A nanobody against ribosomal protein uL29

The starting design is a 123-residue nanobody modeled against a largely helical target, the large ribosomal subunit protein uL29. All structures and effects described here are predictions, with no measured binding data behind them.

Target sequence: MAILKASEIRELSVEEMKGKIAELKRELMKEGVNKSTGGAPSNPGKISETKRTIARILTIMKEKEAQAENA

Starting design: QVQLQESGGGLVQAGGSLRLSCAASERSFTINTLGWFRQAPGREREFLAQIRYFGEKRYYAESVKDRTTISRDNAKNTVYLEMNNLNADDTGIYFCAAGPGPRMISPSDVGYWGQGTQVTVSS

A model of the two together, with the target as the first chain:
């Protein structure tokens, strides 16, 4: 299950995308601290989907940067 | 589980202003849009305003956009609604709403609802 679909991400500005990436990275960092202190990840499928969402956002940001250079 | 709690409702004189607050019990990273709906007696819930959690993009219902402002304070997990120049047609229950998408214009787009706060406009 996607946190944000590609079509939804394309509606965001680059500033909004950066804010969301920072939020998602903080969520991943919280899961890493839990593992380091002996805690189990709260939801492994959520971690995987979070990483996938970050990658999806980064890809779309590269597309927007390429479009701006051609304009 | 995110819980939304409205405050600031009550009796307001016609021509006056409404200021509502909505506090979320926690931040969910699956929520990307916050907003407000209202429901007059015997009618369906009506979209009023929304704001994205990141950035400053705001949308308003055409019928109220000239007198309505939505804002947020992410540090407090709170979204606000201000509406000026109230009239009797503004009487109803005002609901805080949060949703997963970048747009939340229909009640079906809403993931979390507040319990609602009554606003009554008197002459």
């Amino acid at each position: 299950m996607a946190i944000l679909k590609a079509s939804e991400i394309r509606e965001l500005s680059v500033e909004e995308m950066k804010g969301k990436i920072a939020e998602l990275k903080r969520e991943l960092m919280k899961e890493g601290v839990n593992k380091s202190t002996g805690g189990a990840p709260s939801n492994p499928g959520k971690i995987s989907e979070t990483k996938r969402t970050i990658a999806r956002i980064l890809t779309i940001m590269k597309e927007k940067e390429a479009q701006a250079e051609n304009a | 589980q995110v819980q939304l709690q409205e405050s600031g409702g009550g009796l307001v004189q016609a021509g006056g202003s409404l200021r509502l607050s909505c506090a979320a019990s926690e931040r969910s990273f699956t929520i990307n849009t916050l907003g407000w709906f209202r429901q007059a007696p015997g009618r369906e819930r009506e979209f009023l305003a929304q704001i994205r959690y990141f950035g400053e993009k705001r949308y308003y219902a055409e019928s109220v956009k000239d007198r309505t402002t939505i804002s947020r304070d992410n540090a407090k997990n709170t979204v606000y609604l201000e509406m000026n120049n109230l009239n009797a047609d503004d009487t109803g229950i005002y609901f805080c709403a949060a949703g997963p998408g970048p747009r939340m214009i229909s009640p079906s787009d809403v993931g979390y609802w507040g319990q609602g706060t009554q606003v009554t406009v008197s002459s």

Residues are numbered sequentially along each chain, not by an antibody scheme. In the binder's CDR1 loop, F29 lies against target I3, E23, L24, E27 and K46, and its backbone hydrogen-bonds to target K20. Binder N32 also bonds to that lysine, while R27 forms a salt bridge with target E23. In CDR2, R52 pairs with target E11 and E16, and F54 rests on target E16, G19, K20 and E23. In CDR3, P102 sits against target E8 and E11, and R103 pairs with the latter.

Each trial makes substitutions in the best binder so far, called the parent sequence, and is compared with it.

1. Y53E is predicted to underperform the parent sequence. The tyrosine only grazes target E23, yet with glutamate the binder has no reliable placement. Repulsion between the two acids is a plausible cause.

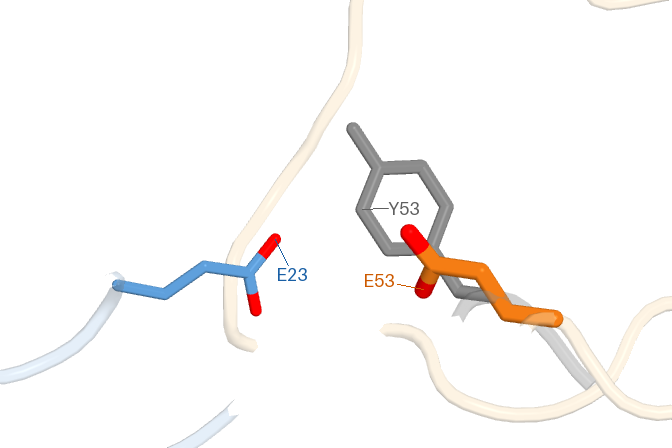
Y53E beside target E23, with the old side chain gray, the new one orange and target residues blue. Only one of the repeated predictions is pictured each time, with dashes for its possible hydrogen bonds; some don't hold up in repeat predictions, and the text doesn't count them.

2. Modeling suggests that R27Y with G101R loosens binding, and the docking becomes uncertain. Tyrosine cannot keep the salt bridge from R27 to target E23, and arginine adds bulk where G101 brushes target E8. Either could be responsible.

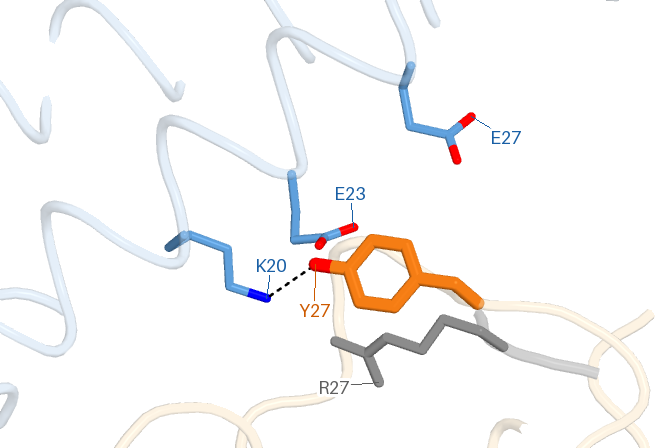
R27Y with target K20, E23 and E27.

3. Under F54P and R103N, predicted affinity goes down, with no dependable model of the complex. The pair removes both the ring lying along the target helix and a charge partner for target E11, so their effects cannot be separated.

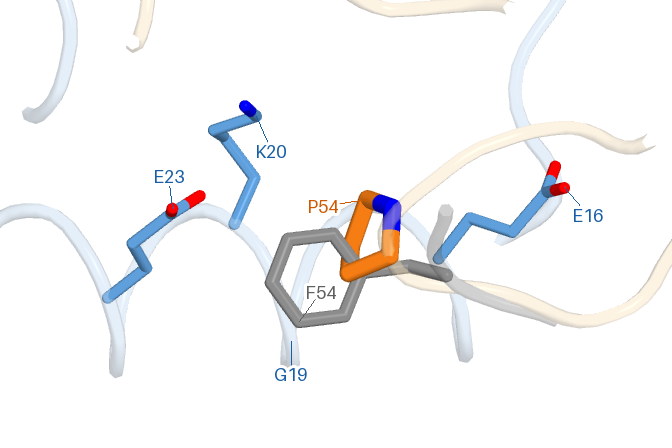
F54P with target E16, G19, K20 and E23.

4. For N32Q with F54Y, the computed change in binding is a decrease, and the binder's position is unresolved. Both substitutions are conservative, but glutamine's extra length may spoil the fit of N32, which touches target L4 and hydrogen-bonds to target K20.

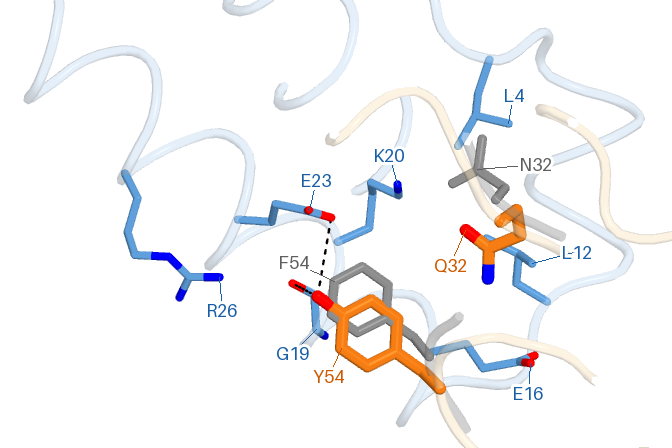
N32Q and F54Y with target residues including L4, K20 and E23.

5. N32F alone is predicted to fall short of the parent sequence and yields no trustworthy pose. A phenyl ring cannot accept the hydrogen bond from target K20. Taken with the glutamine variant, this suggests a position suited to a short polar side chain.

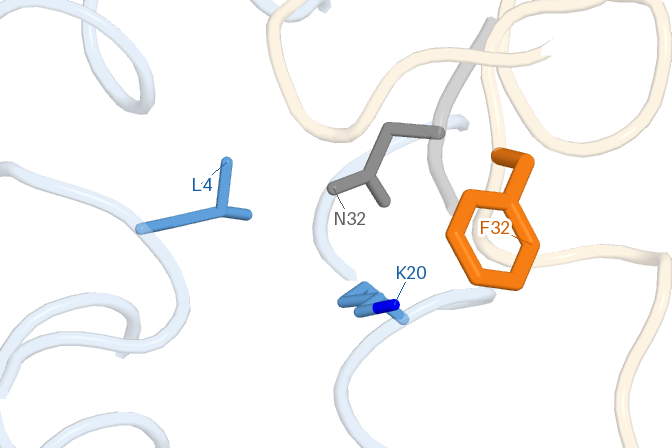
N32F, laid onto the earlier design's pose, with target L4 and K20.

6. The models suggest that R52K with R103F weakens binding, leaving the arrangement in doubt. Lysine keeps the charge of R52 but lacks the broad guanidinium group that can span target E11 and E16. Phenylalanine also forfeits the salt bridge from R103 to target E11, so the cause is ambiguous.

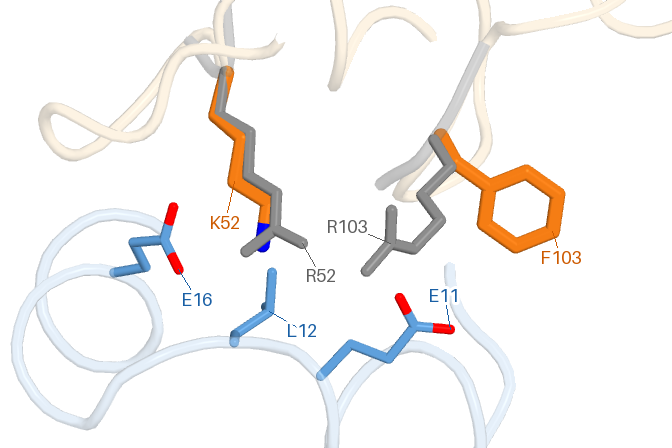
R52K and R103F, laid onto the earlier design's pose, with target E11, L12 and E16.

7. Under R52V and G55Y, expected affinity drops, and no clear binding mode emerges. Valine has neither arginine's reach nor its charge, while tyrosine may crowd the spot where G55 skims target E16.

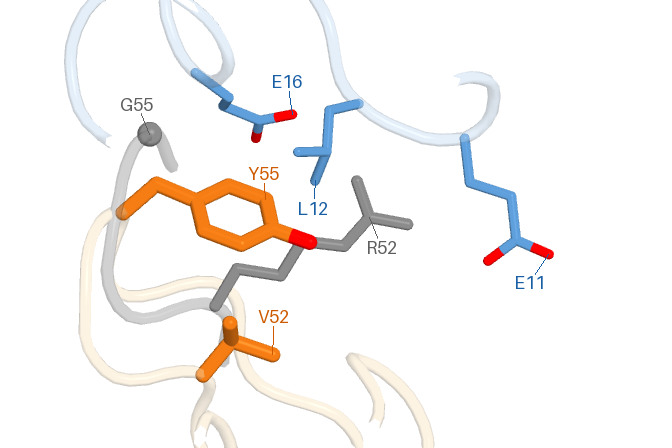
R52V and G55Y with target E11, L12 and E16.

8. For R52T, the predicted change in binding is a decrease, again without a settled pose. This isolates the arginine. Besides its salt bridges, it hydrogen-bonds to the backbone of target E11 and leans on target L12, a combination that threonine probably cannot reproduce.

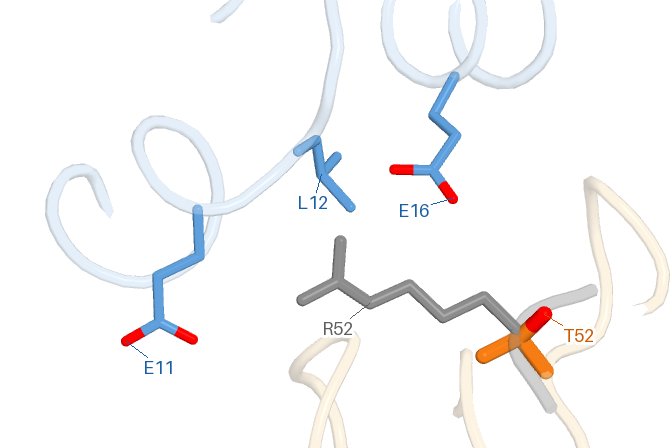
R52T with target E11, L12 and E16.

9. F54A is predicted to do worse than the parent sequence, and its placement is unreliable. Target G19 has no side chain, leaving room for a flat ring between target E16, K20 and E23. Alanine presumably leaves that surface uncovered.

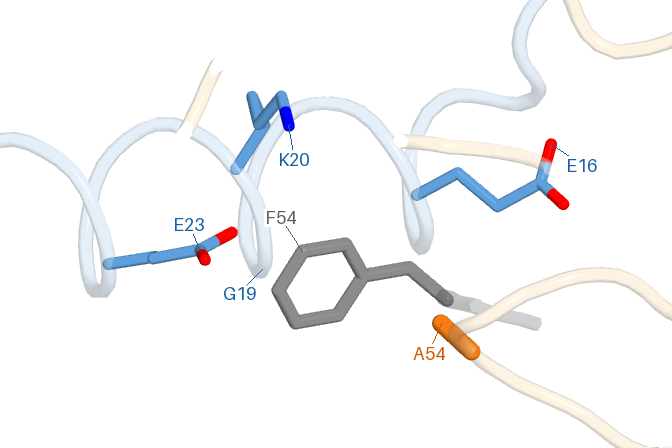
F54A with target E16, G19, K20 and E23.

10. Modeling suggests that P102K loosens binding, with no convincing docked structure. Lysine might seem a natural partner for target E8 and E11, but proline meets them through close packing. A long, charged chain may fill that space poorly.

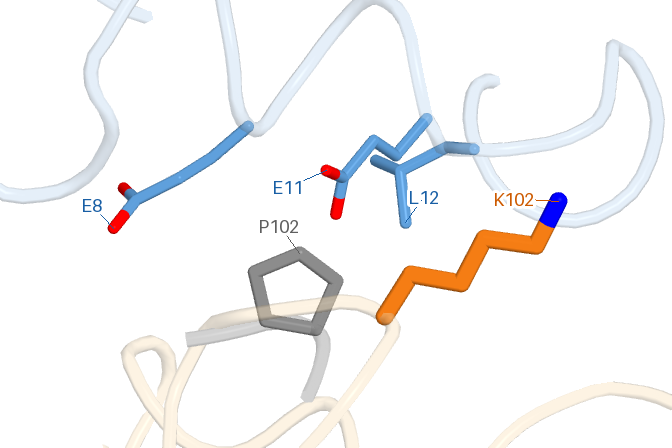
P102K with target E8, E11 and L12.

11. Under K57N, predicted affinity goes up. Both lysine and asparagine make only glancing contact with target E16, so the contacts do not explain the gain. K57N joins the parent sequence.

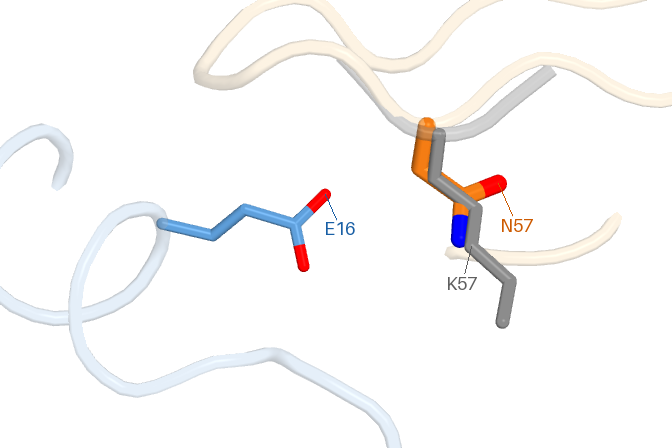
K57N with target E16.

12. For F29V with T30Y, the computed change in binding is an increase. Valine keeps the contacts with target I3, E23 and L24 and the backbone bond to K20, but gives up E27 and K46 in this model. Where threonine merely brushed the target, tyrosine lies against its M1, A2, I3 and K46. Binder N32 also gains a hydrogen bond to the backbone of target I3. Broader coverage of the target's N-terminus may explain the gain, though neither substitution is tested alone. Both are carried forward.

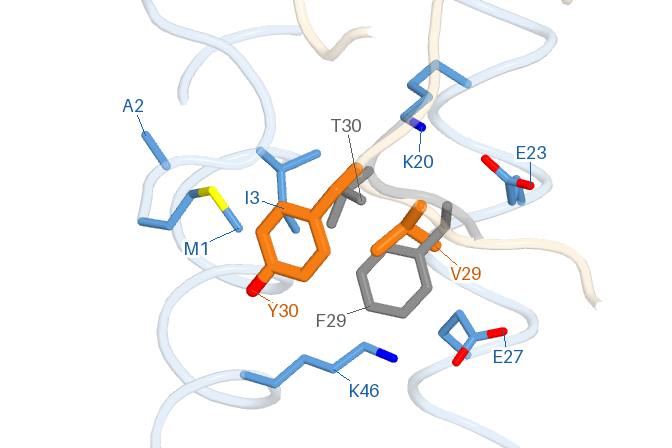
F29V and T30Y with target M1, A2, I3, K20, E23, E27 and K46.

13. P102I with R103G is predicted to underperform the parent sequence. Isoleucine meets target E8 and E11 as proline does, while glycine loses the arginine's contact with E11, only a light one in this parent. Lost charge or a more flexible loop could account for the result.

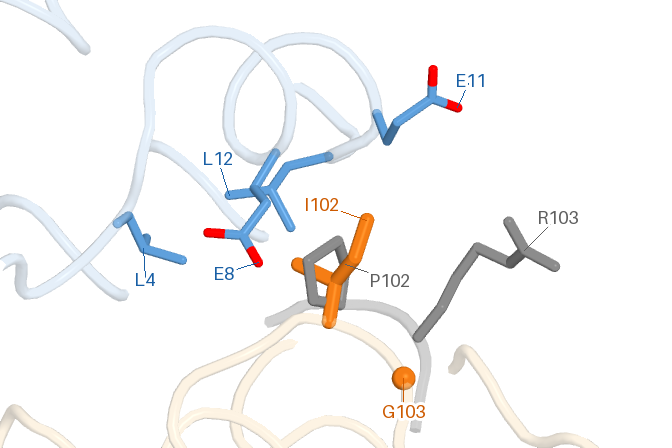
P102I and R103G with target L4, E8, E11 and L12.

14. The modeled complex suggests that G101S with P102I tightens binding. Serine, like glycine, just grazes target E8. Isoleucine adds contact with target L12 and a backbone hydrogen bond to target E8, plausibly because it has the amide hydrogen that proline lacks. Binder P100 also settles against target M1. Since P102I appears in trial 13 too, its value may depend on S101 or on retaining R103. Both substitutions enter the parent sequence.

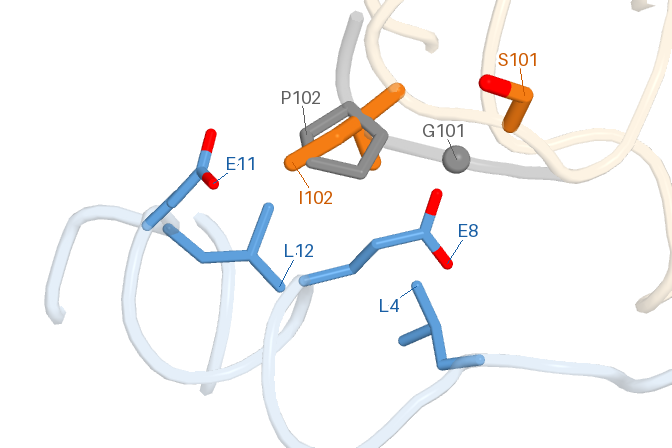
G101S and P102I with target L4, E8, E11 and L12.

15. Under G55D and Y112N, predicted affinity falls sharply. Aspartate presses a negative charge against target E16, and binder F54 loses contact with target E23. Asparagine gives up the tyrosine's faint touch on target M1. Charge repulsion is the likelier cause, although the pairing leaves that unproven.

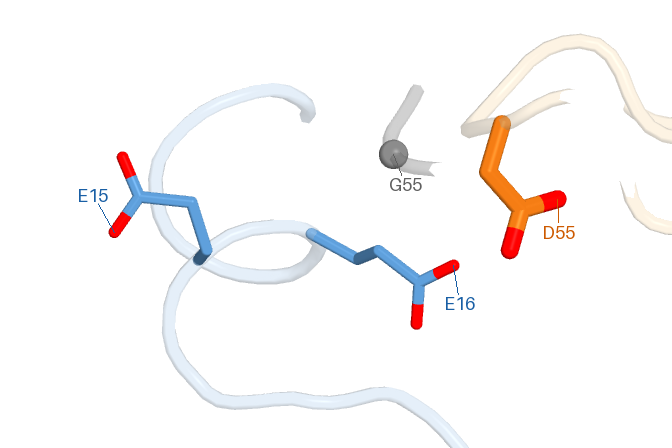
G55D with target E15 and E16.

16. For F54Y with I105T, computed binding is about unchanged. Tyrosine preserves the ring's packing and adds hydrogen bonds to target E23 and the backbone of target G19. Neither residue at position 105 has lasting contact with the target. The new bonds may only repay the cost of displacing water, or I105T may offset them. The parent sequence stays.

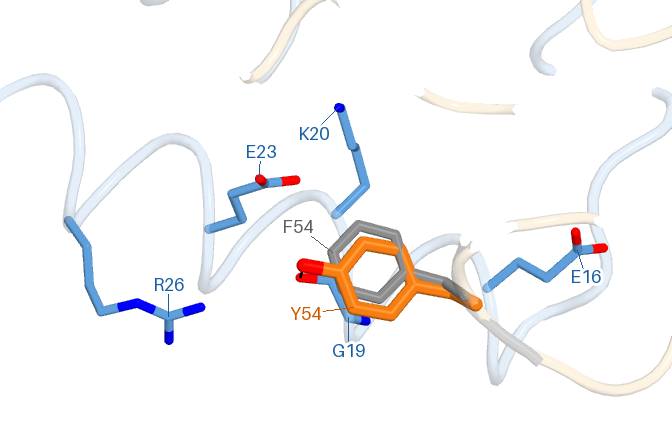
F54Y with target E16, G19, K20, E23 and R26.

17. S28G with S108D is predicted to fall far below the parent sequence. Position 28 stays marginal to target E23, and position 108 stays clear of the interface. However, binder V29 and F54 both lose target E23, picking up target K46 and L12 respectively. Glycine may let CDR1 shift.

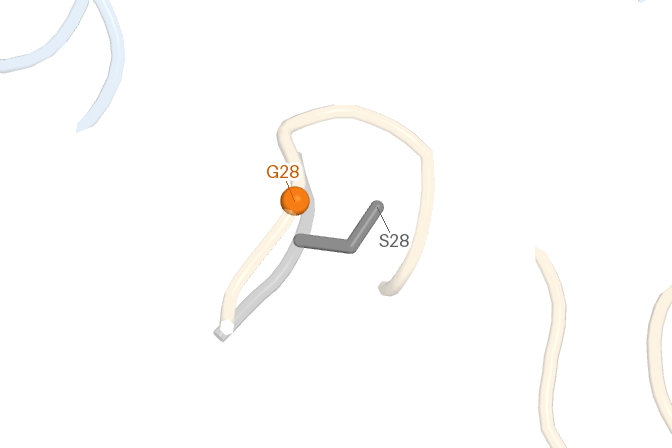
S28G, with no target residue close enough to be drawn.

18. Modeling suggests that S28G with F54Y loosens binding greatly. Tyrosine makes the same hydrogen bonds as in trial 16, but binder V29 again trades target E23 for K46. That recurring shift makes S28G the main suspect, although it is never tested alone.

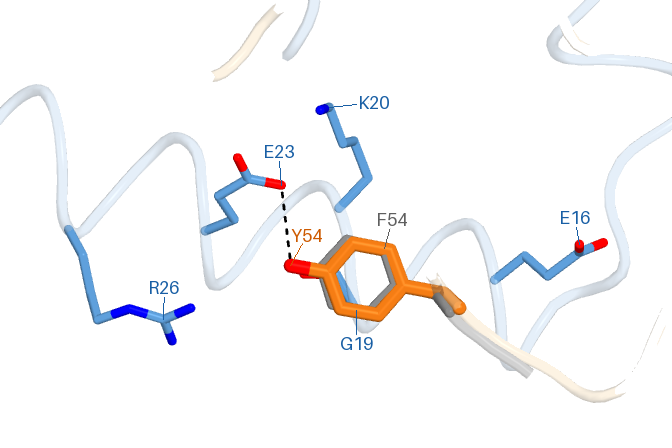
F54Y with target E16, G19, K20, E23 and R26.

The best design comes from trial 14 and carries F29V, T30Y, K57N, G101S and P102I. It is predicted to bind far better than the start, with moderate confidence in the modeled interface.

Final design: QVQLQESGGGLVQAGGSLRLSCAASERSVYINTLGWFRQAPGREREFLAQIRYFGENRYYAESVKDRTTISRDNAKNTVYLEMNNLNADDTGIYFCAAGPSIRMISPSDVGYWGQGTQVTVSS

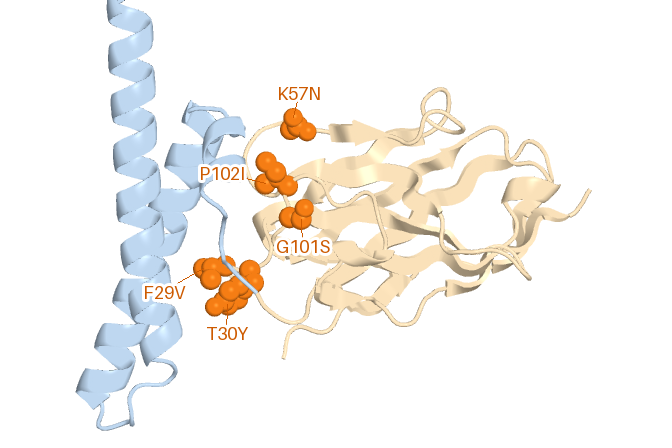
The final complex, with the target pale blue, the binder pale orange and side chains that differ from the start as orange spheres.

The predictions favor a binder that combines hydrophobic packing with well-placed positive charges. In CDR1, that means valine at 29 against target I3, E23 and L24, tyrosine at 30 over the target's N-terminus, and a short amide at 32 bonding to target K20 and the I3 backbone. Position 54 suits an aromatic ring over target G19, and position 102 suits isoleucine against target E8, E11 and L12, alongside serine at 101. Asparagine is favored over lysine at 57, for unclear reasons.

Arginines at 27, 52 and 103 pair with target E23, E16 and E11 in the final model, though only R52 is tested alone. The predictions argue against replacing it, shrinking F54, enlarging N32, or placing glutamate at 53 or lysine at 102. Evidence from paired substitutions also cautions against aspartate at 55 and glycine at 28.